Interviewer: One phenylalanine on a strand of this target is gripped from several sides at once: four side chains of the starting binder pack against it. The target is a zinc finger protein from Bacillota, perhaps a single domain of it.
Target sequence: MESKKFICIGCPKGCSLEVQHHEKKIHEISGYNCKIGLKYAETEFTEPKRTITTTVKLKSGLLPFVPVKTRDPVNKEKMFEVMNVIRKLEIESPVKVGDIVVSNIAGTGVDLVCTRNIKRVS
Starting binder, 72 residues: SDDDEYENLFDFLEKFMINYPNMKEEYKKDPKGARKIFKKAMKSDEKGKKAAKLYDDEELEFLFDNFIEILQ

Here is the predicted structure of the unmutated complex.
Amino acid sequence: MESKKFICIGCPKGCSLEVQHHEKKIHEISGYNCKIGLKYAETEFTEPKRTITTTVKLKSGLLPFVPVKTRDPVNKEKMFEVMNVIRKLEIESPVKVGDIVVSNIAGTGVDLVCTRNIKRVS
Amino acid sequence: SDDDEYENLFDFLEKFMINYPNMKEEYKKDPKGARKIFKKAMKSDEKGKKAAKLYDDEELEFLFDNFIEILQ
Repeated sequence: MESKKFICIGCPKGCSLEVQHHEKKIHEISGYNCKIGLKYAETEFTEPKRTITTTVKLKSGLLPFVPVKTRDPVNKEKMFEVMNVIRKLEIESPVKVGDIVVSNIAGTGVDLVCTRNIKRVS
Repeated sequence: SDDDEYENLFDFLEKFMINYPNMKEEYKKDPKGARKIFKKAMKSDEKGKKAAKLYDDEELEFLFDNFIEILQ
């Protein structure tokens, strides 16, 4: 039995919510003061989001690839769409941490950014 | 998500590339076997284990497929 905690953003009180679960099955939700908080906990637990991390092909860099991540978590079900976009990319070196590789990747509203500085090979 | 955990992924991938120089050929011959080797190597490595916590098995396989294609 595992516990996952959330802060409800669905109402101004900001209730501290707790979901008791086993794997993906919800056993109990507590800490809510209204139906909005209960629904928020159910949604956040059942619609998992992921920060997607992977690599992008890098032209003329000291390494042939650069690590990238989505700036914010995206719906887990979008992972394959995001990865398919990334798999076709090739970007130029040098790159810096925070450089935007793709804005609004796969229609998620989230940018894909570099997570390491990689210099150009002269 | 912790920035250190994402650096763990990159560090593992660099080691994997060095330690398995023939993996692209192994992937062409047996993609399922290559994915299994990747997952086992990742879960056995100190930094790889930390990075693997970010993903389930299917996601790890997709990450590997993308990585191996980049190494052309």
Which residue is that, and what surrounds it?

Designer: It is the target's Phe65, touched by the binder's Phe10, Met17, Phe67 and Leu71. Binder helix 1 lies along the target strands around Phe65, while helix 5 also reaches a target helix containing Met79, Phe80 and Met83. Nothing here has been tested in the lab; the structures and every effect on binding are a model's predictions.

Interviewer: Start on helix 5, with phenylalanine 62 to methionine. The old ring packs on the target's Phe80 and Met83. After this mutation, does the binder bind the target more or less avidly?

Designer: More avidly, by prediction, so Met62 joins the running best. It packs on Met79 and Phe80, and the binder's Leu63 now reaches Met79 too. A flexible, nonpolar side chain probably suits this greasy helix face.

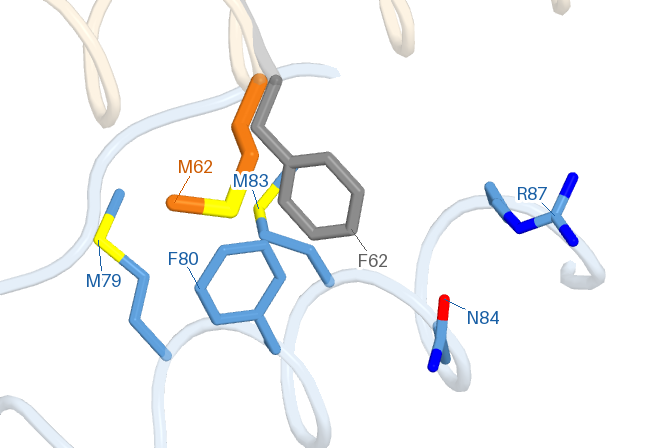
Phenylalanine 62 to methionine, with the old side chain in gray, the new one in orange and target residues including Met79, Phe80 and Met83 in blue. These views use one predicted model apiece and draw its polar contacts as dashes; a bond that most other predictions lack is treated as absent in the text.

Interviewer: One helical turn on, asparagine 66 hydrogen-bonds to the target's Thr54 and to the backbone of Thr55, and packs on Met83 and Arg87. If the running best acquires asparagine 66 to glutamate, which direction would binding move?

Designer: Downward, and by a large margin, the model expects. The running best keeps Asn66. The glutamate has no confidently placed contacts, even with Arg87 nearby. A likely reason is that a full negative charge fits poorly where a neutral polar group sat beside Met83.

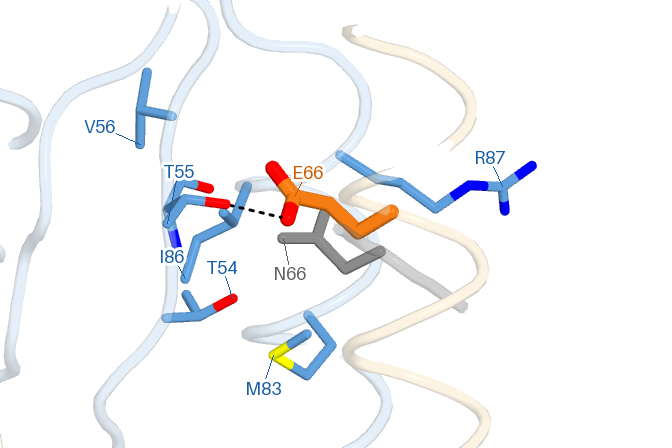
Asparagine 66 to glutamate, near the target's Thr54, Thr55, Met83 and Arg87.

Interviewer: Over to helix 1. Phenylalanine 10 touches the target's Thr55, Leu63, Phe65, Pro67 and Arg116. Should phenylalanine 10 to glutamine go into the affinity-maturation round?

Designer: No; it is predicted to undermine binding, so Phe10 stays. Glutamine keeps only the contact with Pro67. Elsewhere, Asp11 loses its salt bridge with Arg116, and Tyr55 loses its hydrogen bond to Thr53. Glutamine is polar and lacks a ring, which probably leaves this nonpolar patch poorly covered.

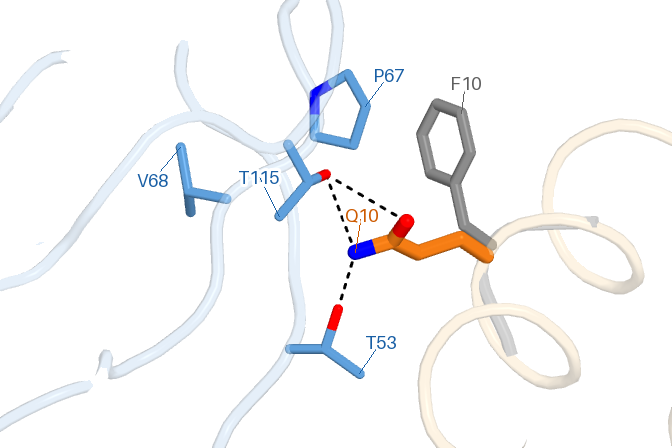
Phenylalanine 10 to glutamine, beside the target's Pro67 and Thr53.

Interviewer: Further along helix 1, glutamate 14 makes only glancing contact with the target's Leu63 and Arg116. Would glutamate 14 to methionine be a step backward for this binder?

Designer: No, a step forward in the model's ranking, and Met14 is carried along with Met62. The new side chain packs on Phe65. The plausible reason is polarity: a nonpolar chain suits that ring better than a charged one does.

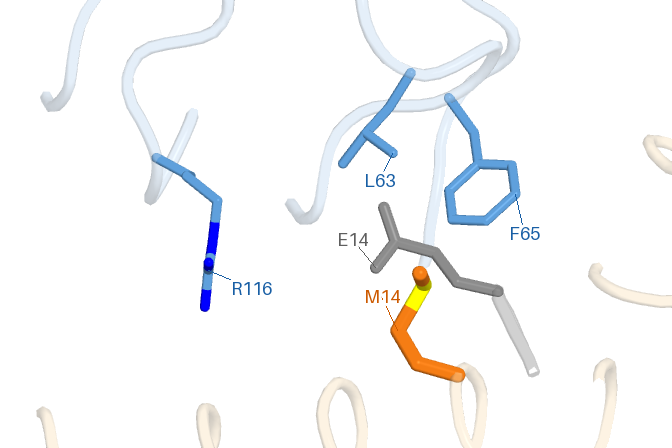
Glutamate 14 to methionine, near the target's Leu63, Phe65 and Arg116.

Interviewer: Glutamate 5, near the start of helix 1, has no steady contact with the target. Is binding impaired by glutamate 5 to aspartate?

Designer: No, it is predicted to be preserved, at about the same level. The running best is left as it was. Aspartate finds no steady contact either, and the charge is unchanged, so a flat result is unsurprising. Tyr55 does trade its hydrogen bond to Thr53 for packing on that residue.

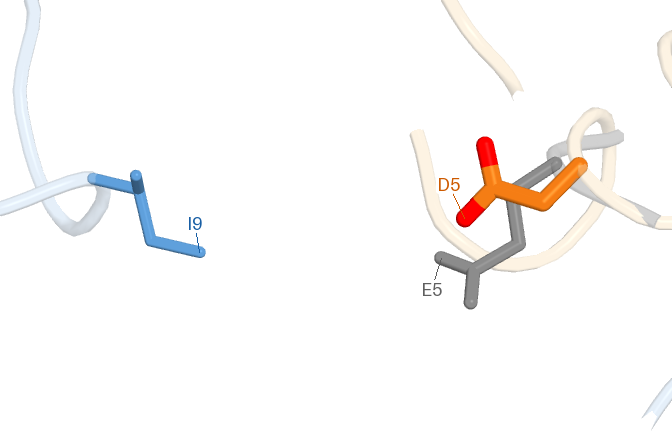
Glutamate 5 to aspartate, with the target's Ile9 shown.

Interviewer: Helix 4 next, where lysine 53 also lacks a steady target contact. After lysine 53 to tyrosine, does the binder bind more or less avidly?

Designer: Less avidly, by prediction, so Lys53 stays. Tyrosine only grazes the target's Ile9, while Tyr55, two residues along, loses its hydrogen bond to Thr53. That loss may contribute, but the contacts don't fully explain the drop.

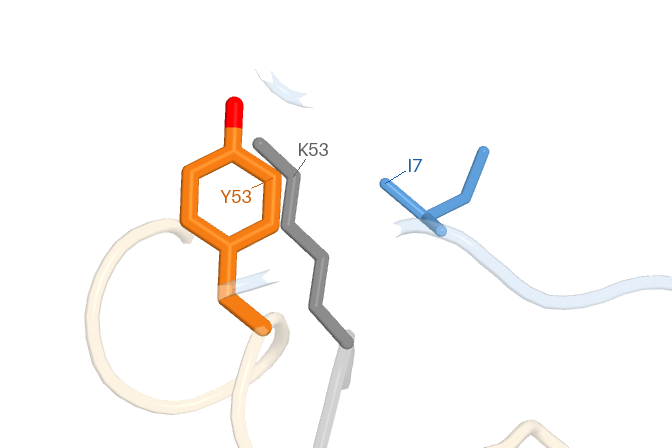
Lysine 53 to tyrosine, with the target's Ile7 shown.

Interviewer: Glutamate 59, on helix 5, packs on the target's Arg50, Lys76 and Met79 and forms a salt bridge with Arg50. Suppose the running best acquires glutamate 59 to lysine: which way does binding go?

Designer: Downward, most likely, and far. Glu59 is retained. The lysine has no confident placement, and charge offers a simple reason: it puts a positive group near Arg50 and Lys76, which are positive themselves.

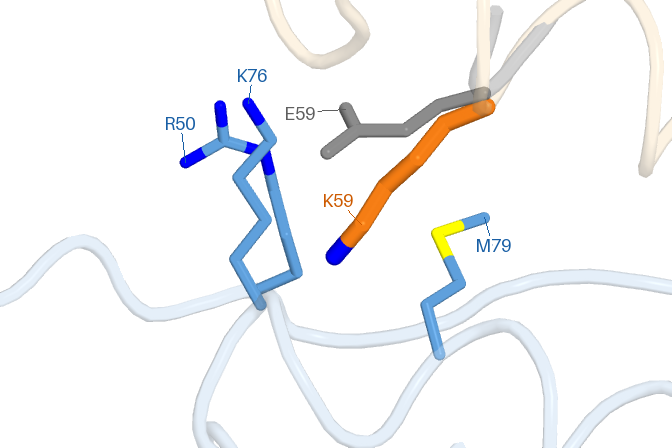
Glutamate 59 to lysine, facing the target's Arg50, Lys76 and Met79.

Interviewer: Back to asparagine 66, which still hydrogen-bonds to Thr54 and the backbone of Thr55 and packs on Met83. Should asparagine 66 to isoleucine go into the affinity-maturation round?

Designer: No; the model expects it to weaken binding severely, and Asn66 remains. Isoleucine packs on Met83 and Arg87, but both hydrogen bonds vanish. Tyr55 also loses its hydrogen bond to the backbone of Thr51 and its packing on Met79. Isoleucine's side chain cannot hydrogen-bond, so packing alone seems insufficient here.

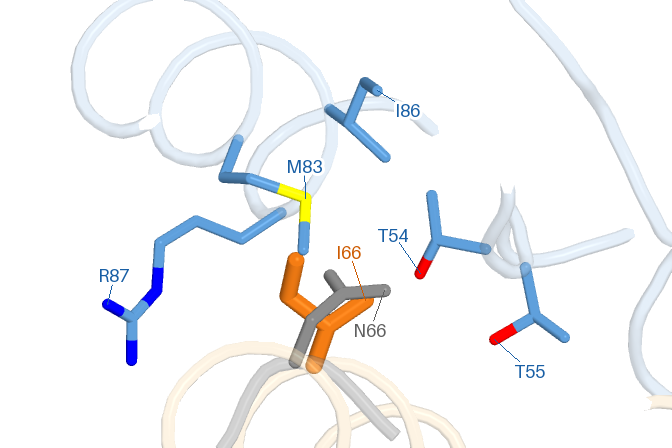
Asparagine 66 to isoleucine, near the target's Thr54, Thr55, Met83 and Arg87.

Interviewer: Methionine 14 now packs on Phe65. Would methionine 14 to tyrosine be a step backward?

Designer: Yes, binding is predicted to worsen, so Met14 holds its place. Tyrosine packs on Leu63 instead of Phe65, and Phe10 loses touch with Thr55. Asn66 gains a hydrogen bond to the backbone of Arg87, evidently without making up the difference. The bulkier, more polar side chain may simply suit this spot less well.

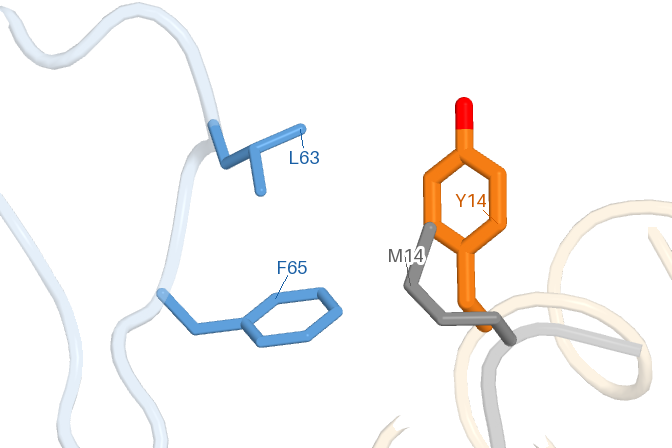
Methionine 14 to tyrosine, near the target's Leu63 and Phe65.

Interviewer: Leucine 9 on helix 1 packs on the target's Thr53. Is binding impaired by leucine 9 to arginine?

Designer: Yes, badly impaired, according to the model. Leu9 stays. The arginine can't be placed with confidence, so there is no new contact to credit. A long, charged side chain is probably a poor substitute for a compact nonpolar one here.

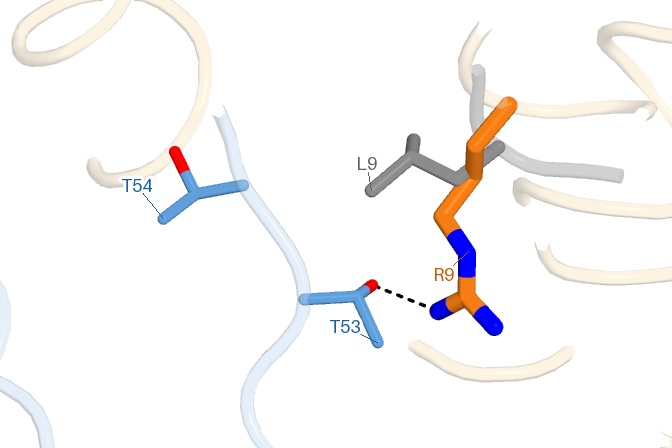
Leucine 9 to arginine, near the target's Thr53 and Thr54.

Interviewer: Phenylalanine 10 again, with its contacts to Thr55, Leu63, Phe65, Pro67 and Arg116. After phenylalanine 10 to methionine, does the binder hold on more or less avidly?

Designer: Much less avidly, it is predicted, and Phe10 is kept. Methionine retains only Pro67, and Tyr55 again loses its hydrogen bond to Thr53. Methionine is nonpolar, so greasiness alone doesn't seem to be enough; the broad aromatic ring probably matters.

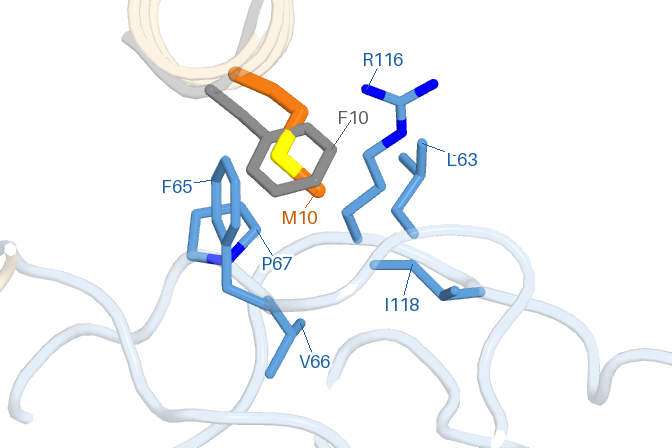
Phenylalanine 10 to methionine, near the target's Leu63, Phe65, Pro67 and Arg116.

Interviewer: Near the end of helix 5, isoleucine 70 packs on the target's Thr55, Val56, Lys57 and Phe65. If the running best acquires isoleucine 70 to tryptophan, where does binding head?

Designer: Sharply downward, in the model's view, so Ile70 stays. The tryptophan has no confident position. Size is the likely problem: the side chain is much larger than the one that touched all four residues.

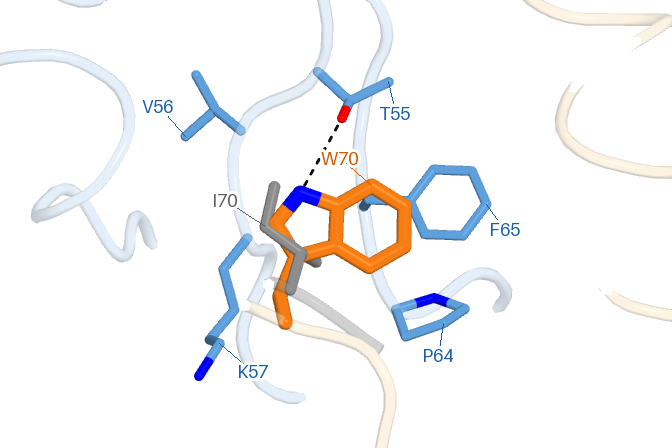
Isoleucine 70 to tryptophan, near the target's Thr55, Val56, Lys57 and Phe65.

Interviewer: Position 66 once more, with asparagine still bonding to Thr54 and the backbone of Thr55 and resting on Met83. Should asparagine 66 to histidine go into the affinity-maturation round?

Designer: Yes; it is predicted to boost binding, and His66 joins Met62 and Met14. Histidine keeps the hydrogen bond to the backbone of Thr55, gives up the one to Thr54, and packs on Met83, Ile86 and Arg87. Met62 gains Met83, though Ile70 loses Val56 and Lys57. Histidine likely works by combining polarity with a ring that offers more packing surface.

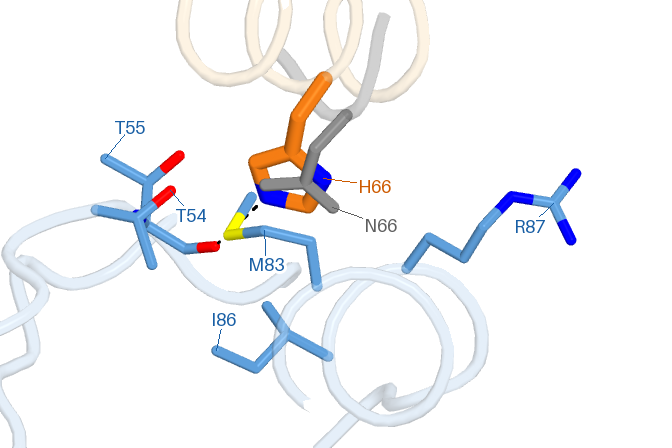
Asparagine 66 to histidine, near the target's Thr55, Met83, Ile86 and Arg87.

Interviewer: With His66 in place, phenylalanine 10 to glutamine comes round again. The ring has the same five contacts as before. Would it be a step backward for this binder?

Designer: Yes, a large one by prediction, and Phe10 remains. Glutamine again keeps only Pro67, while Ile70 regains Lys57. The earlier inference still fits: a polar chain without a ring covers this patch poorly.

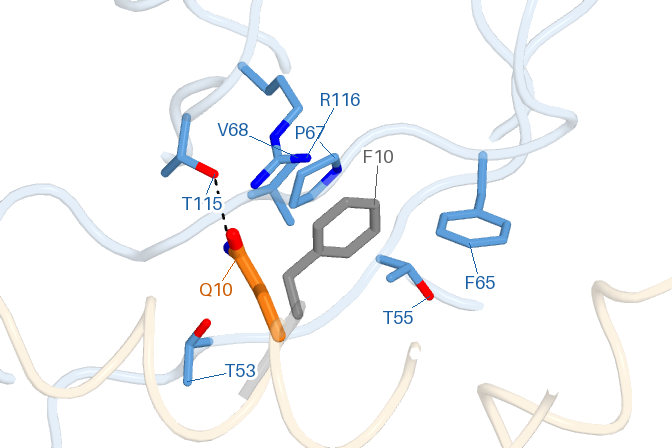
Phenylalanine 10 to glutamine in the binder carrying His66, near the target's Phe65, Pro67 and Arg116.

Interviewer: Leucine 54, on helix 4, sits at the fringe, just brushing the target's Ile9 and Arg50. Is binding impaired by leucine 54 to lysine?

Designer: Yes, heavily impaired in the model, so Leu54 stays. The lysine's backbone hydrogen-bonds to Arg50, but Glu59 no longer packs on Arg50, and Tyr6 swaps Thr51 for Thr115. Placing a positive charge near Arg50 is a plausible culprit.

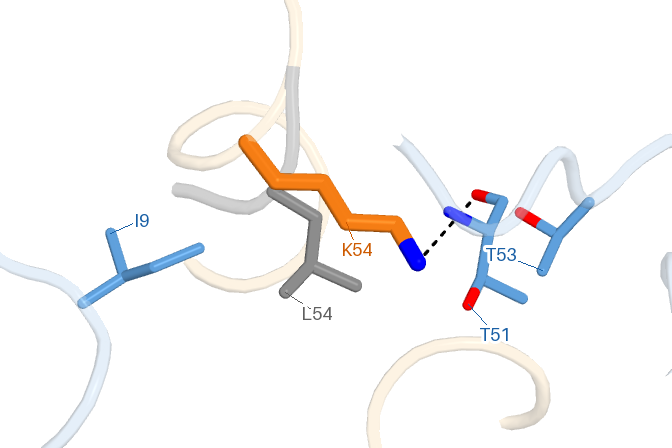
Leucine 54 to lysine, near the target's Ile9, Thr51 and Thr53.

Interviewer: Then tyrosine 55, in the loop before helix 5. It packs on Arg50 and Met79, and hydrogen-bonds to Thr53 and to the backbones of Thr51 and Thr53. After tyrosine 55 to methionine, is binding more or less avid?

Designer: Far less avid, by prediction; Tyr55 stays. Methionine makes no steady contact. Leu63 gains Thr54 but loses Met79 and Met83, and Phe10 loses Thr55. Methionine lacks the hydroxyl and the ring, so it probably cannot replace tyrosine's mix of bonding and packing.

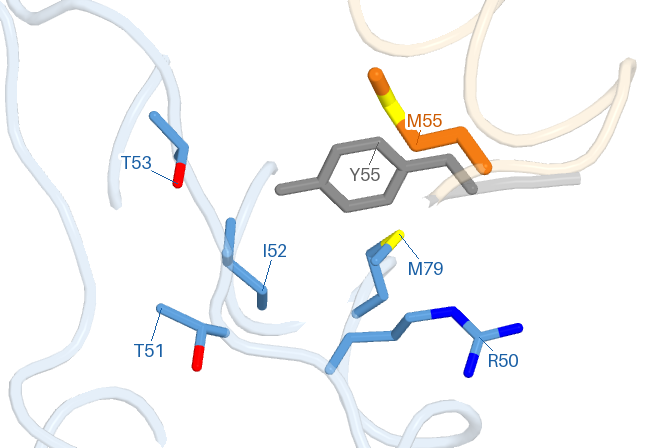
Tyrosine 55 to methionine, near the target's Arg50, Thr51, Thr53 and Met79.

Interviewer: Where does the running best finish?

Designer: With three mutations: glutamate 14 to methionine, phenylalanine 62 to methionine and asparagine 66 to histidine. Together they are predicted to bind far better than the start.
Final binder: SDDDEYENLFDFLMKFMINYPNMKEEYKKDPKGARKIFKKAMKSDEKGKKAAKLYDDEELEMLFDHFIEILQ

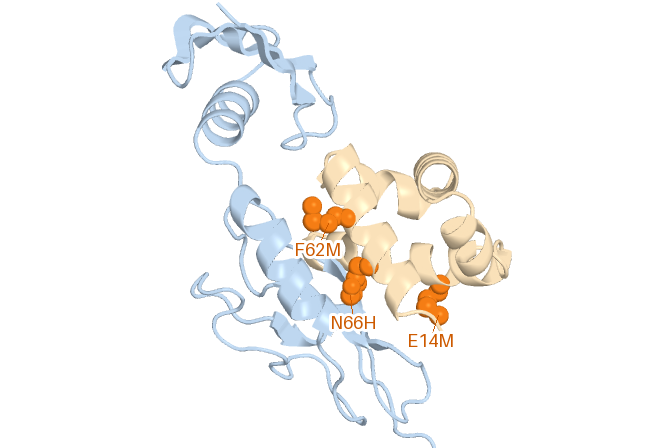
The whole final complex, with the target in pale blue, the binder in pale orange and the side chains at positions 14, 62 and 66 as orange spheres.

Interviewer: So what does this target want from a binder?

Designer: The predictions favor an aromatic ring at position 10, over the patch around Phe65 and Pro67; neither glutamine nor methionine replaces it. Position 14 favors methionine over glutamate or tyrosine, and position 62 favors methionine over phenylalanine. Leu9 and Ile70 look best left as modest nonpolar side chains, without arginine's charge or tryptophan's bulk.

Position 66 wants a neutral polar group that can also pack: histidine ranks above asparagine, while glutamate and isoleucine fail. Tyr55 should keep both its ring and its hydroxyl. Near Arg50 and Lys76, Glu59 supplies a welcome negative charge, and added lysines at 54 or 59 are best avoided. Asp11 and Asp56, which pair with Arg116 and Lys76, look worth keeping by the same logic, though neither has been varied. Away from the contacts, a conservative swap such as aspartate at position 5 seems harmless, but tyrosine at 53 shows that such positions aren't always free to change.